User: The target is ureidoglycolate hydrolase from Alphaproteobacteria: MTSGHGIEIETLTPEAFAPFGRVFHPHEIPDFDLPTKSVHRFPWQCDGPLILQLISFKPQPFKVHKIERHFHVTESRMHIGGSPTVIVVSEPAEEVPTPAKLRAFRLDRQGIMFKLGTWHAVDAYPLGNEPGLFLFLSDKETQSELFDNPVAEPKRSIIRTYDENPPEILVD

The starting binder is a nanobody: EVQLVESGGGLVQTGDSLRLSCAASGSLDGVEIMAWFRQAPGKQRELVARVTIGGPIWYADFAKVRFTISRDTAKQTVYLQMSSLRPEDTAVYYCAVRKWDLSYWGQGTQVTVSS

The two are predicted to dock like this:
Amino acid sequence: MTSGHGIEIETLTPEAFAPFGRVFHPHEIPDFDLPTKSVHRFPWQCDGPLILQLISFKPQPFKVHKIERHFHVTESRMHIGGSPTVIVVSEPAEEVPTPAKLRAFRLDRQGIMFKLGTWHAVDAYPLGNEPGLFLFLSDKETQSELFDNPVAEPKRSIIRTYDENPPEILVD
Amino acid sequence: EVQLVESGGGLVQTGDSLRLSCAASGSLDGVEIMAWFRQAPGKQRELVARVTIGGPIWYADFAKVRFTISRDTAKQTVYLQMSSLRPEDTAVYYCAVRKWDLSYWGQGTQVTVSS
Repeated sequence: MTSGHGIEIETLTPEAFAPFGRVFHPHEIPDFDLPTKSVHRFPWQCDGPLILQLISFKPQPFKVHKIERHFHVTESRMHIGGSPTVIVVSEPAEEVPTPAKLRAFRLDRQGIMFKLGTWHAVDAYPLGNEPGLFLFLSDKETQSELFDNPVAEPKRSIIRTYDENPPEILVD
Repeated sequence: EVQLVESGGGLVQTGDSLRLSCAASGSLDGVEIMAWFRQAPGKQRELVARVTIGGPIWYADFAKVRFTISRDTAKQTVYLQMSSLRPEDTAVYYCAVRKWDLSYWGQGTQVTVSS
């Protein structure tokens, strides 16, 4: 008998990711189609100064301990190097997602943009011995509440912890 | 889900005008672009014109002078007015909509321009 609510890793496609956000992928309908290039726009939502970060996610156990959501930026992450890396997400909702509502996607030189309020694991999970390297776009105030000047009750984010039996990502 | 139905295609002569219509059904919440494409025999599908919701219209170079895209928001309909038609305009014309990160396509309507 299976262990219950293990999270299977899915292939990242615009269709599969649509409840959570957008995939940086050439649209079938480009914004502009010029002789030497096609242009595909992904409008960000952000109400404050932006910050571009480079984040190296270290190899770690495939267990989801903390999950968060942000309300002031459509946070974006682009995998640019190192091990293919798994992200864990759930649809925007007021309640903390149960483990059954969590979905996992493999990113390998792919990127995404979350909807406002999309639940996502605080960490990402490399599938190899090297870290997963990401360009990471957010807003300065959200990052300040979490890192620079951490506060007990962030105003721009919600963070929750899975106390016992953190959901596990199923890896072959 | 968005469903699209094109109409107005047919056989015409060089120099004629033709108006294509695309009726959209379903929720248009989150629609970013409404567009016309065409695909001639043996060629890749190409963007003819598109309108960004609340924003600018864009035309491919071959369409700028002779074609006009427009919308009727009350009827959820997109139009392509084609004038001064030429044999090289012969193609299947497709209506398409981009809603967030997903695209929806009609079945296409054939336009044939004889000399």

Where does it sit?

Advisor: It covers a site running from a target helix at P14 and E15, through a strand at R22 and V23, to the loop and strand spanning H27 to D33. The nanobody uses CDR3, helped by CDR1, CDR2 and the framework. All structures and outcomes here are computed, not measured. Numbering is sequential along each chain, not an antibody scheme.

User: Would I33L in CDR1 likely compromise the binder's hold?

Advisor: Unlikely; the predicted hold stays about the same. The side chain trades packing against target D31 for I29, while binder R98 and D101 lose hydrogen bonds to target H27. The starting design remains the reference, meaning the best so far.

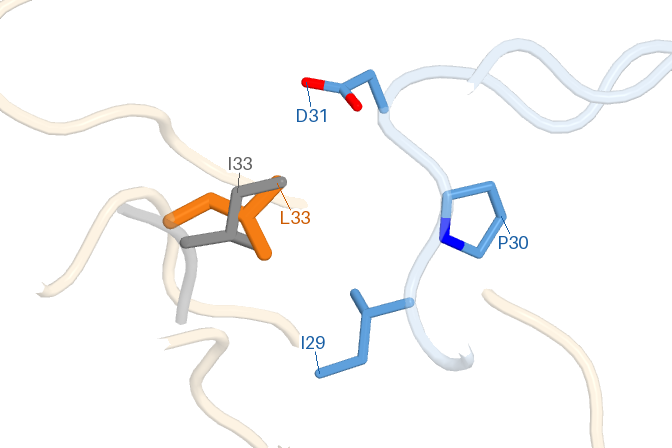
I33L beside target I29, P30 and D31, with the old side chain gray, the new one orange and target residues blue. Dashes in these pictures mark polar contacts in a single prediction; the text follows the consensus of the predictions, so the two can differ.

User: Is the V97L variant in CDR3 an improvement over the reference?

Advisor: No, it is predicted to be on par, so valine stays. Both side chains only graze target I29, and the extra bulk adds no packing.

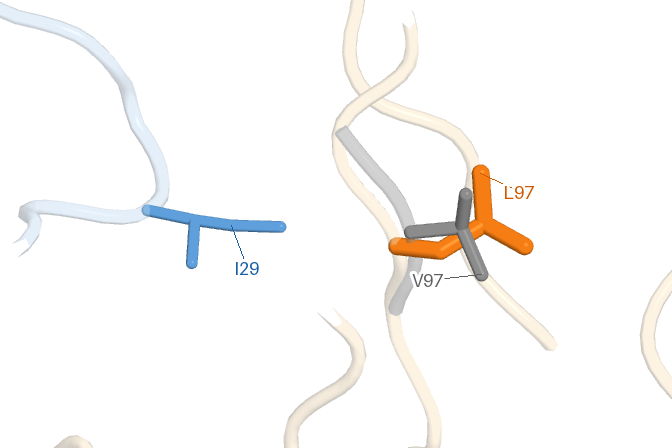
V97L beside target I29.

User: Is D101P in CDR3 a gain-of-affinity change?

Advisor: Yes, predicted affinity improves, making this the reference. Aspartate lies against target R22 and hydrogen-bonds to H27 and the V23 backbone. Proline instead meets the target helix at P14, E15 and A18. Its nonpolar ring may suit that patch well enough to outweigh the lost hydrogen bonds.

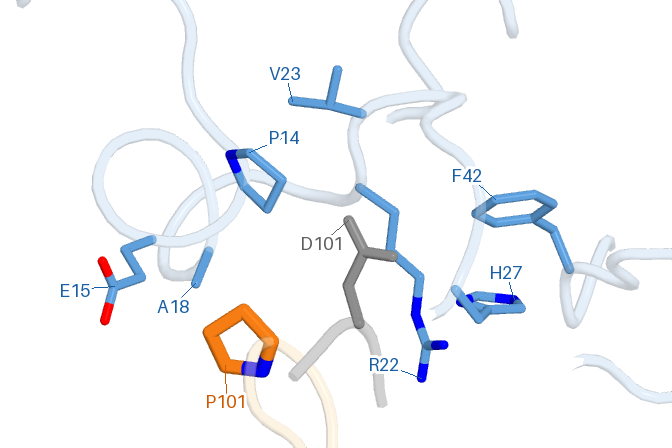
D101P with target P14, E15, A18, R22, V23 and H27.

User: Would L102Y, next along CDR3, loosen the hold?

Advisor: Unlikely; the modelled hold tightens, and the change is carried forward. Both residues rest against target E15, so the contacts do not explain the gain. Tyrosine's polar tip may be a better neighbour for glutamate.

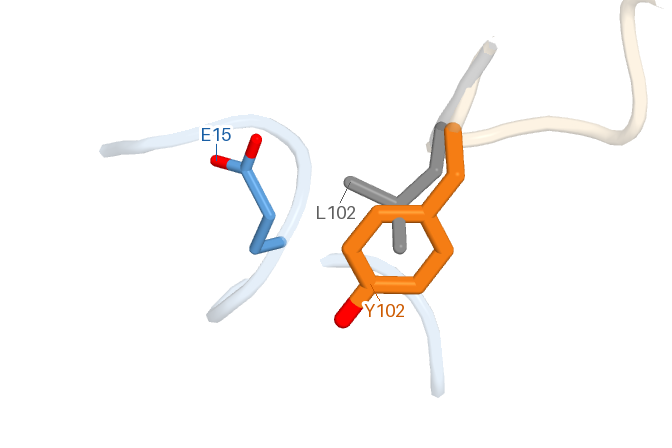
L102Y beside target E15.

User: Does the V97P variant improve on the reference?

Advisor: No, it is predicted to be a large step backward. Valine only brushes target I29, but with proline the binder cannot be placed reliably. Proline restricts the backbone and removes an amide hydrogen, so it may distort the base of CDR3.

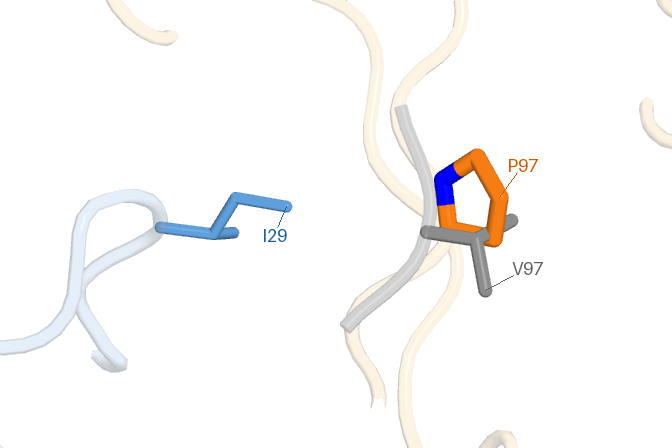
V97P laid onto the earlier design's pose, beside target I29.

User: Does W100T in CDR3 raise affinity?

Advisor: No, it reduces predicted affinity. In the reference, tryptophan spans target P14, R22, H27 and F42, whereas threonine reaches only R22. Binder S103 also loses its packing against target I29. Threonine is probably too small to cover this surface.

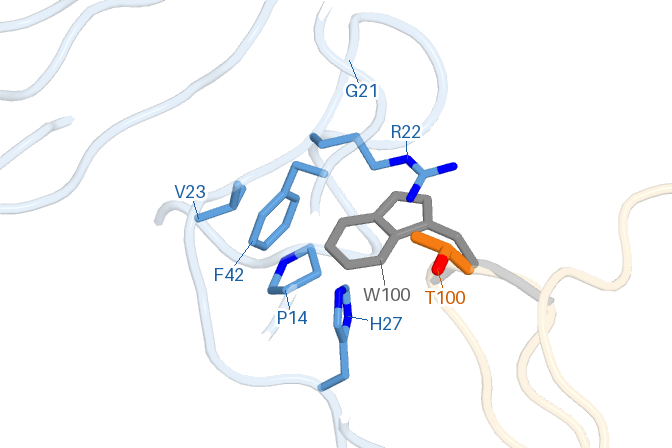
W100T with target P14, R22, H27 and F42.

User: Would S103N in CDR3 compromise the hold?

Advisor: Yes, the hold is expected to weaken. Asparagine keeps serine's packing against target E28 and I29 and adds a hydrogen bond to E28, so the contacts leave the loss unexplained.

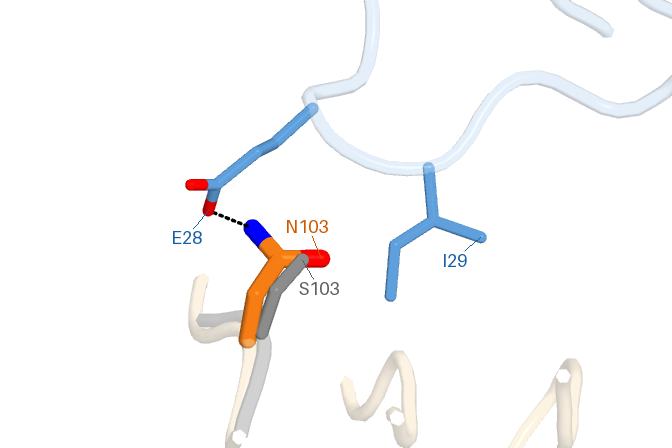
S103N beside target E28 and I29.

User: Is the S103G variant an improvement?

Advisor: No, it is a predicted step backward. Without a side chain, the position hardly reaches target E28 and I29. Lost packing or a more flexible backbone could be responsible.

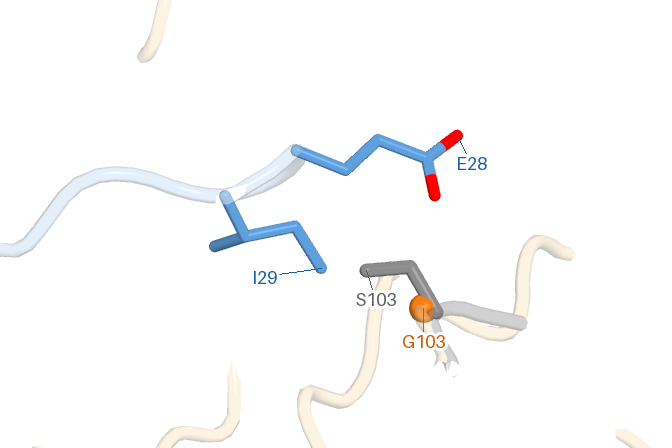
S103G beside target E28 and I29.

User: Is P56D in CDR2 a gain-of-affinity change?

Advisor: Yes, computed affinity improves, and this becomes the reference. Neither residue makes lasting contact with the target, so any reason is speculative. Aspartate might act indirectly, through loop shape or overall charge.

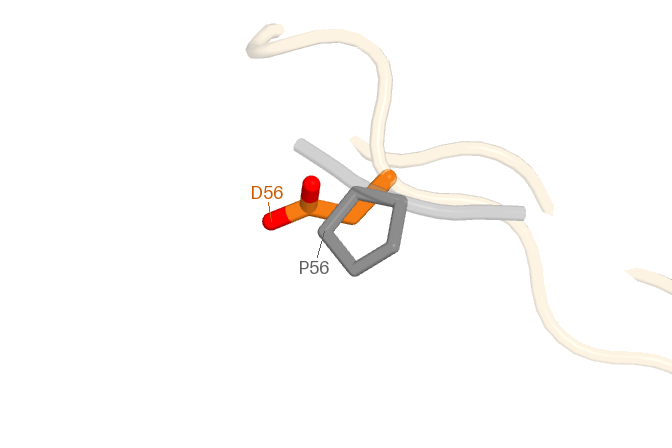
P56D, with no target residue close enough to be drawn.

User: Would W100Y weaken the binder's hold?

Advisor: Unlikely; the predicted hold tightens, and tyrosine joins the reference. It gives up tryptophan's contact with target P14, keeps R22 and H27, and adds a hydrogen bond to the V23 backbone. The ring apparently preserves enough packing while the hydroxyl supplies a polar anchor.

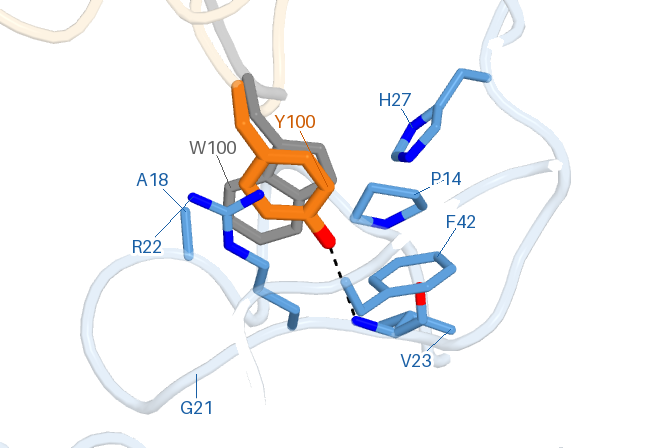
W100Y with target P14, R22, V23 and H27.

User: Is the P101A variant better than the reference?

Advisor: No, it is predicted to be far worse. Alanine retains target P14 but loses E15 and A18, and binder Y100 comes away from target H27. A new hydrogen bond from binder S103 to target E28 does not compensate. Proline probably both covers the helix and braces the loop.

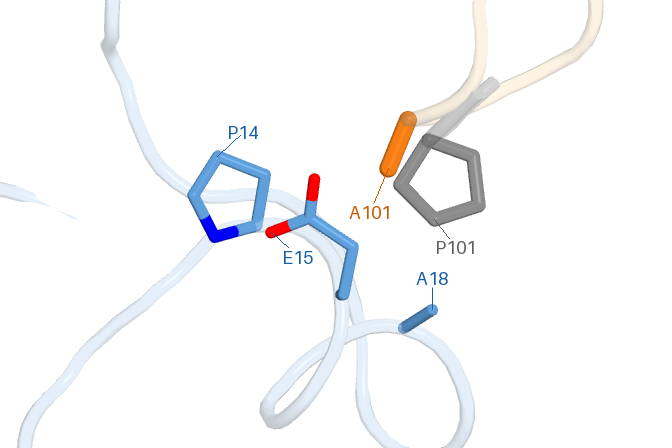
P101A beside target P14, E15 and A18.

User: Does R98Y in CDR3 increase affinity?

Advisor: No, predicted affinity falls sharply. Tyrosine still lies against target H27 and I29, and hydrogen-bonds to H27, but arginine's salt bridge to D31 and hydrogen bond to the I29 backbone disappear. Binder I33 and Y100 also lose packing. A neutral ring seems a poor replacement for a long, positive side chain beside this acidic stretch.

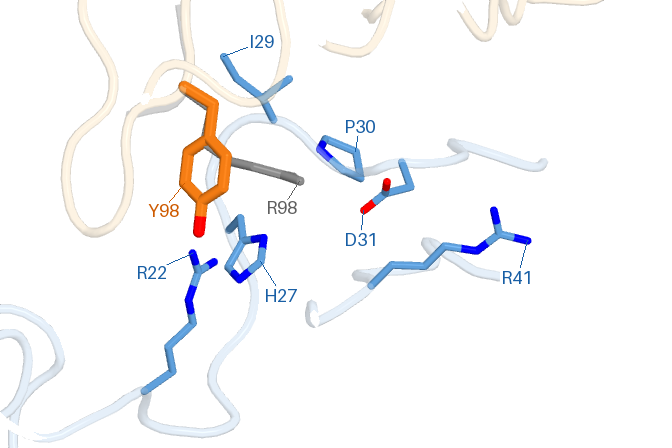
R98Y with target H27, I29 and D31.

User: Would I33A compromise the hold?

Advisor: Yes, the modelled hold weakens. Isoleucine leans on target D31, while alanine has no consistent partner, and binder Y100 loses contact with target H27. A single methyl group probably leaves a gap.

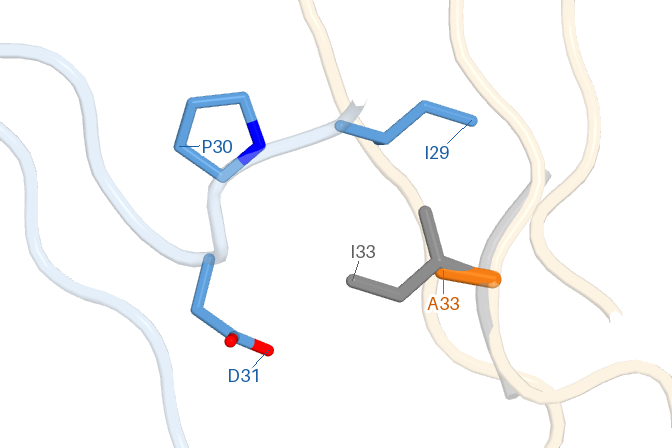
I33A beside target I29, P30 and D31.

User: Does the S103T variant improve on the reference?

Advisor: No, the prediction puts it on par, so serine stays. Threonine keeps the packing against target E28 and I29 and hydrogen-bonds to E28. Nearby, target I29 gains contact with binder A35 and loses packing from R98. Asparagine also bonds to target E28 and fares worse, so that bond alone seems insufficient for a gain.

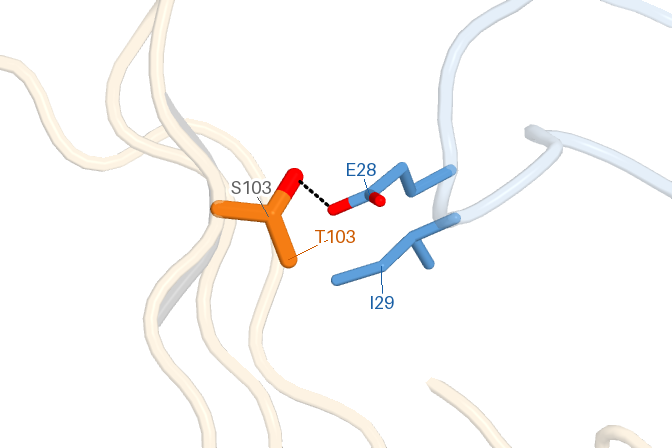
S103T beside target E28 and I29.

User: Is I33V a gain-of-affinity change?

Advisor: No, predicted affinity is essentially unchanged, and isoleucine stays. Packing against target D31 gives way to glancing contact with I29 and D31. Unlike alanine, valine may retain just enough bulk.

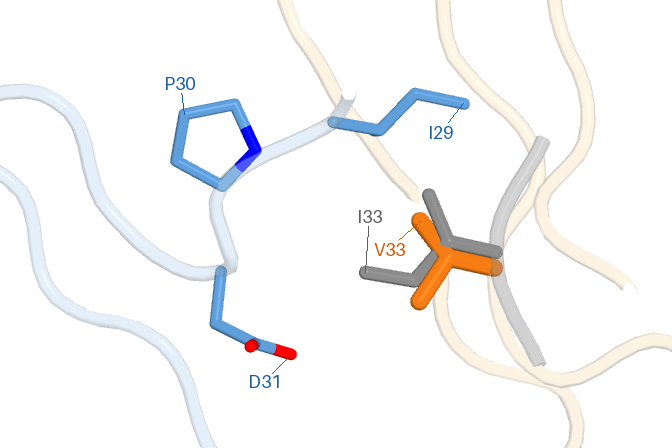
I33V beside target I29, P30 and D31.

User: Would I33L loosen the hold of the current reference?

Advisor: Unlikely; the expected hold again stays about the same, and the change is not kept. Leucine shifts from target D31 to I29. Binder R98 loses packing against I29, while binder W105 gains it against target E28, so these exchanges may cancel out.

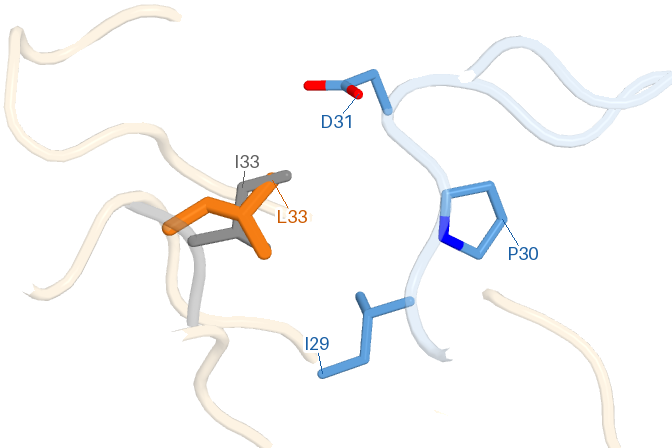
I33L beside target I29, P30 and D31.

User: Is the Y100L variant an improvement?

Advisor: No, it is a large predicted step backward. Leucine still touches target R22 and H27 but cannot make tyrosine's hydrogen bond to the V23 backbone. Since tryptophan also outperforms threonine here, a broad aromatic face probably matters alongside that bond.

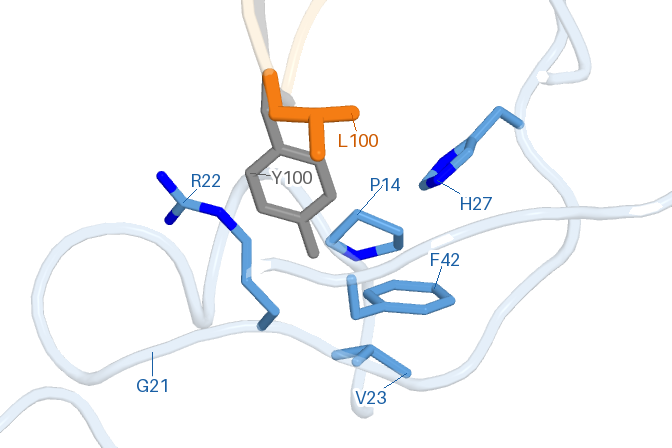
Y100L with target R22, V23 and H27.

User: Which design is best overall?

Advisor: The one carrying P56D, W100Y, D101P and L102Y. It is predicted to bind far better than the start, with a confidently modelled interface.

Its sequence is: EVQLVESGGGLVQTGDSLRLSCAASGSLDGVEIMAWFRQAPGKQRELVARVTIGGDIWYADFAKVRFTISRDTAKQTVYLQMSSLRPEDTAVYYCAVRKYPYSYWGQGTQVTVSS

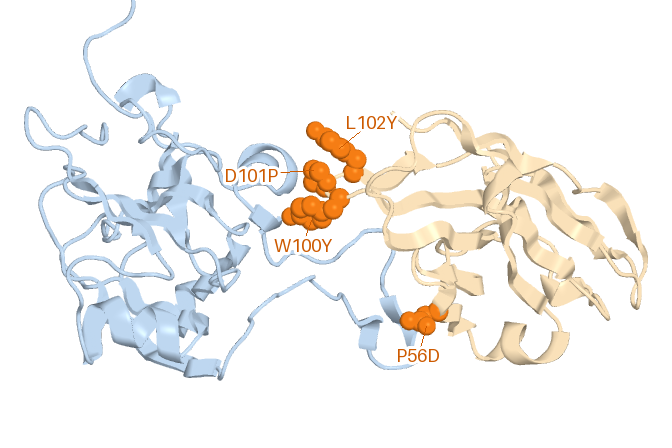
The whole final complex, with the target pale blue, the binder pale orange and side chains that differ from the start as orange spheres.

User: What does this target want from a binder?

Advisor: The predictions favor an interface centred on CDR3. Arginine at binder position 98 pairs with target D31 and bonds to the I29 backbone. Position 100 suits an aromatic residue, preferably tyrosine, lying against target R22 and H27 and bonding to the V23 backbone. Proline at 101 fits the target helix, tyrosine is preferred to leucine at 102 beside target E15, and serine or threonine suits 103 beside target E28 and I29.

Elsewhere on the binder, they favor isoleucine, leucine or valine at 33, and aspartate over proline at 56, away from the contact surface. Binder E32 forms a salt bridge with target R22, F37 and A96 meet target I29, R50 bonds to the target D31 backbone, L47 and W58 meet target D33, and W105 bonds to target E28, though no variant tests these positions.

The changes to avoid most, by these predictions, are proline at 97, tyrosine at 98, leucine at 100 and alanine at 101. Alanine at 33, threonine at 100, and glycine or asparagine at 103 are also disfavored.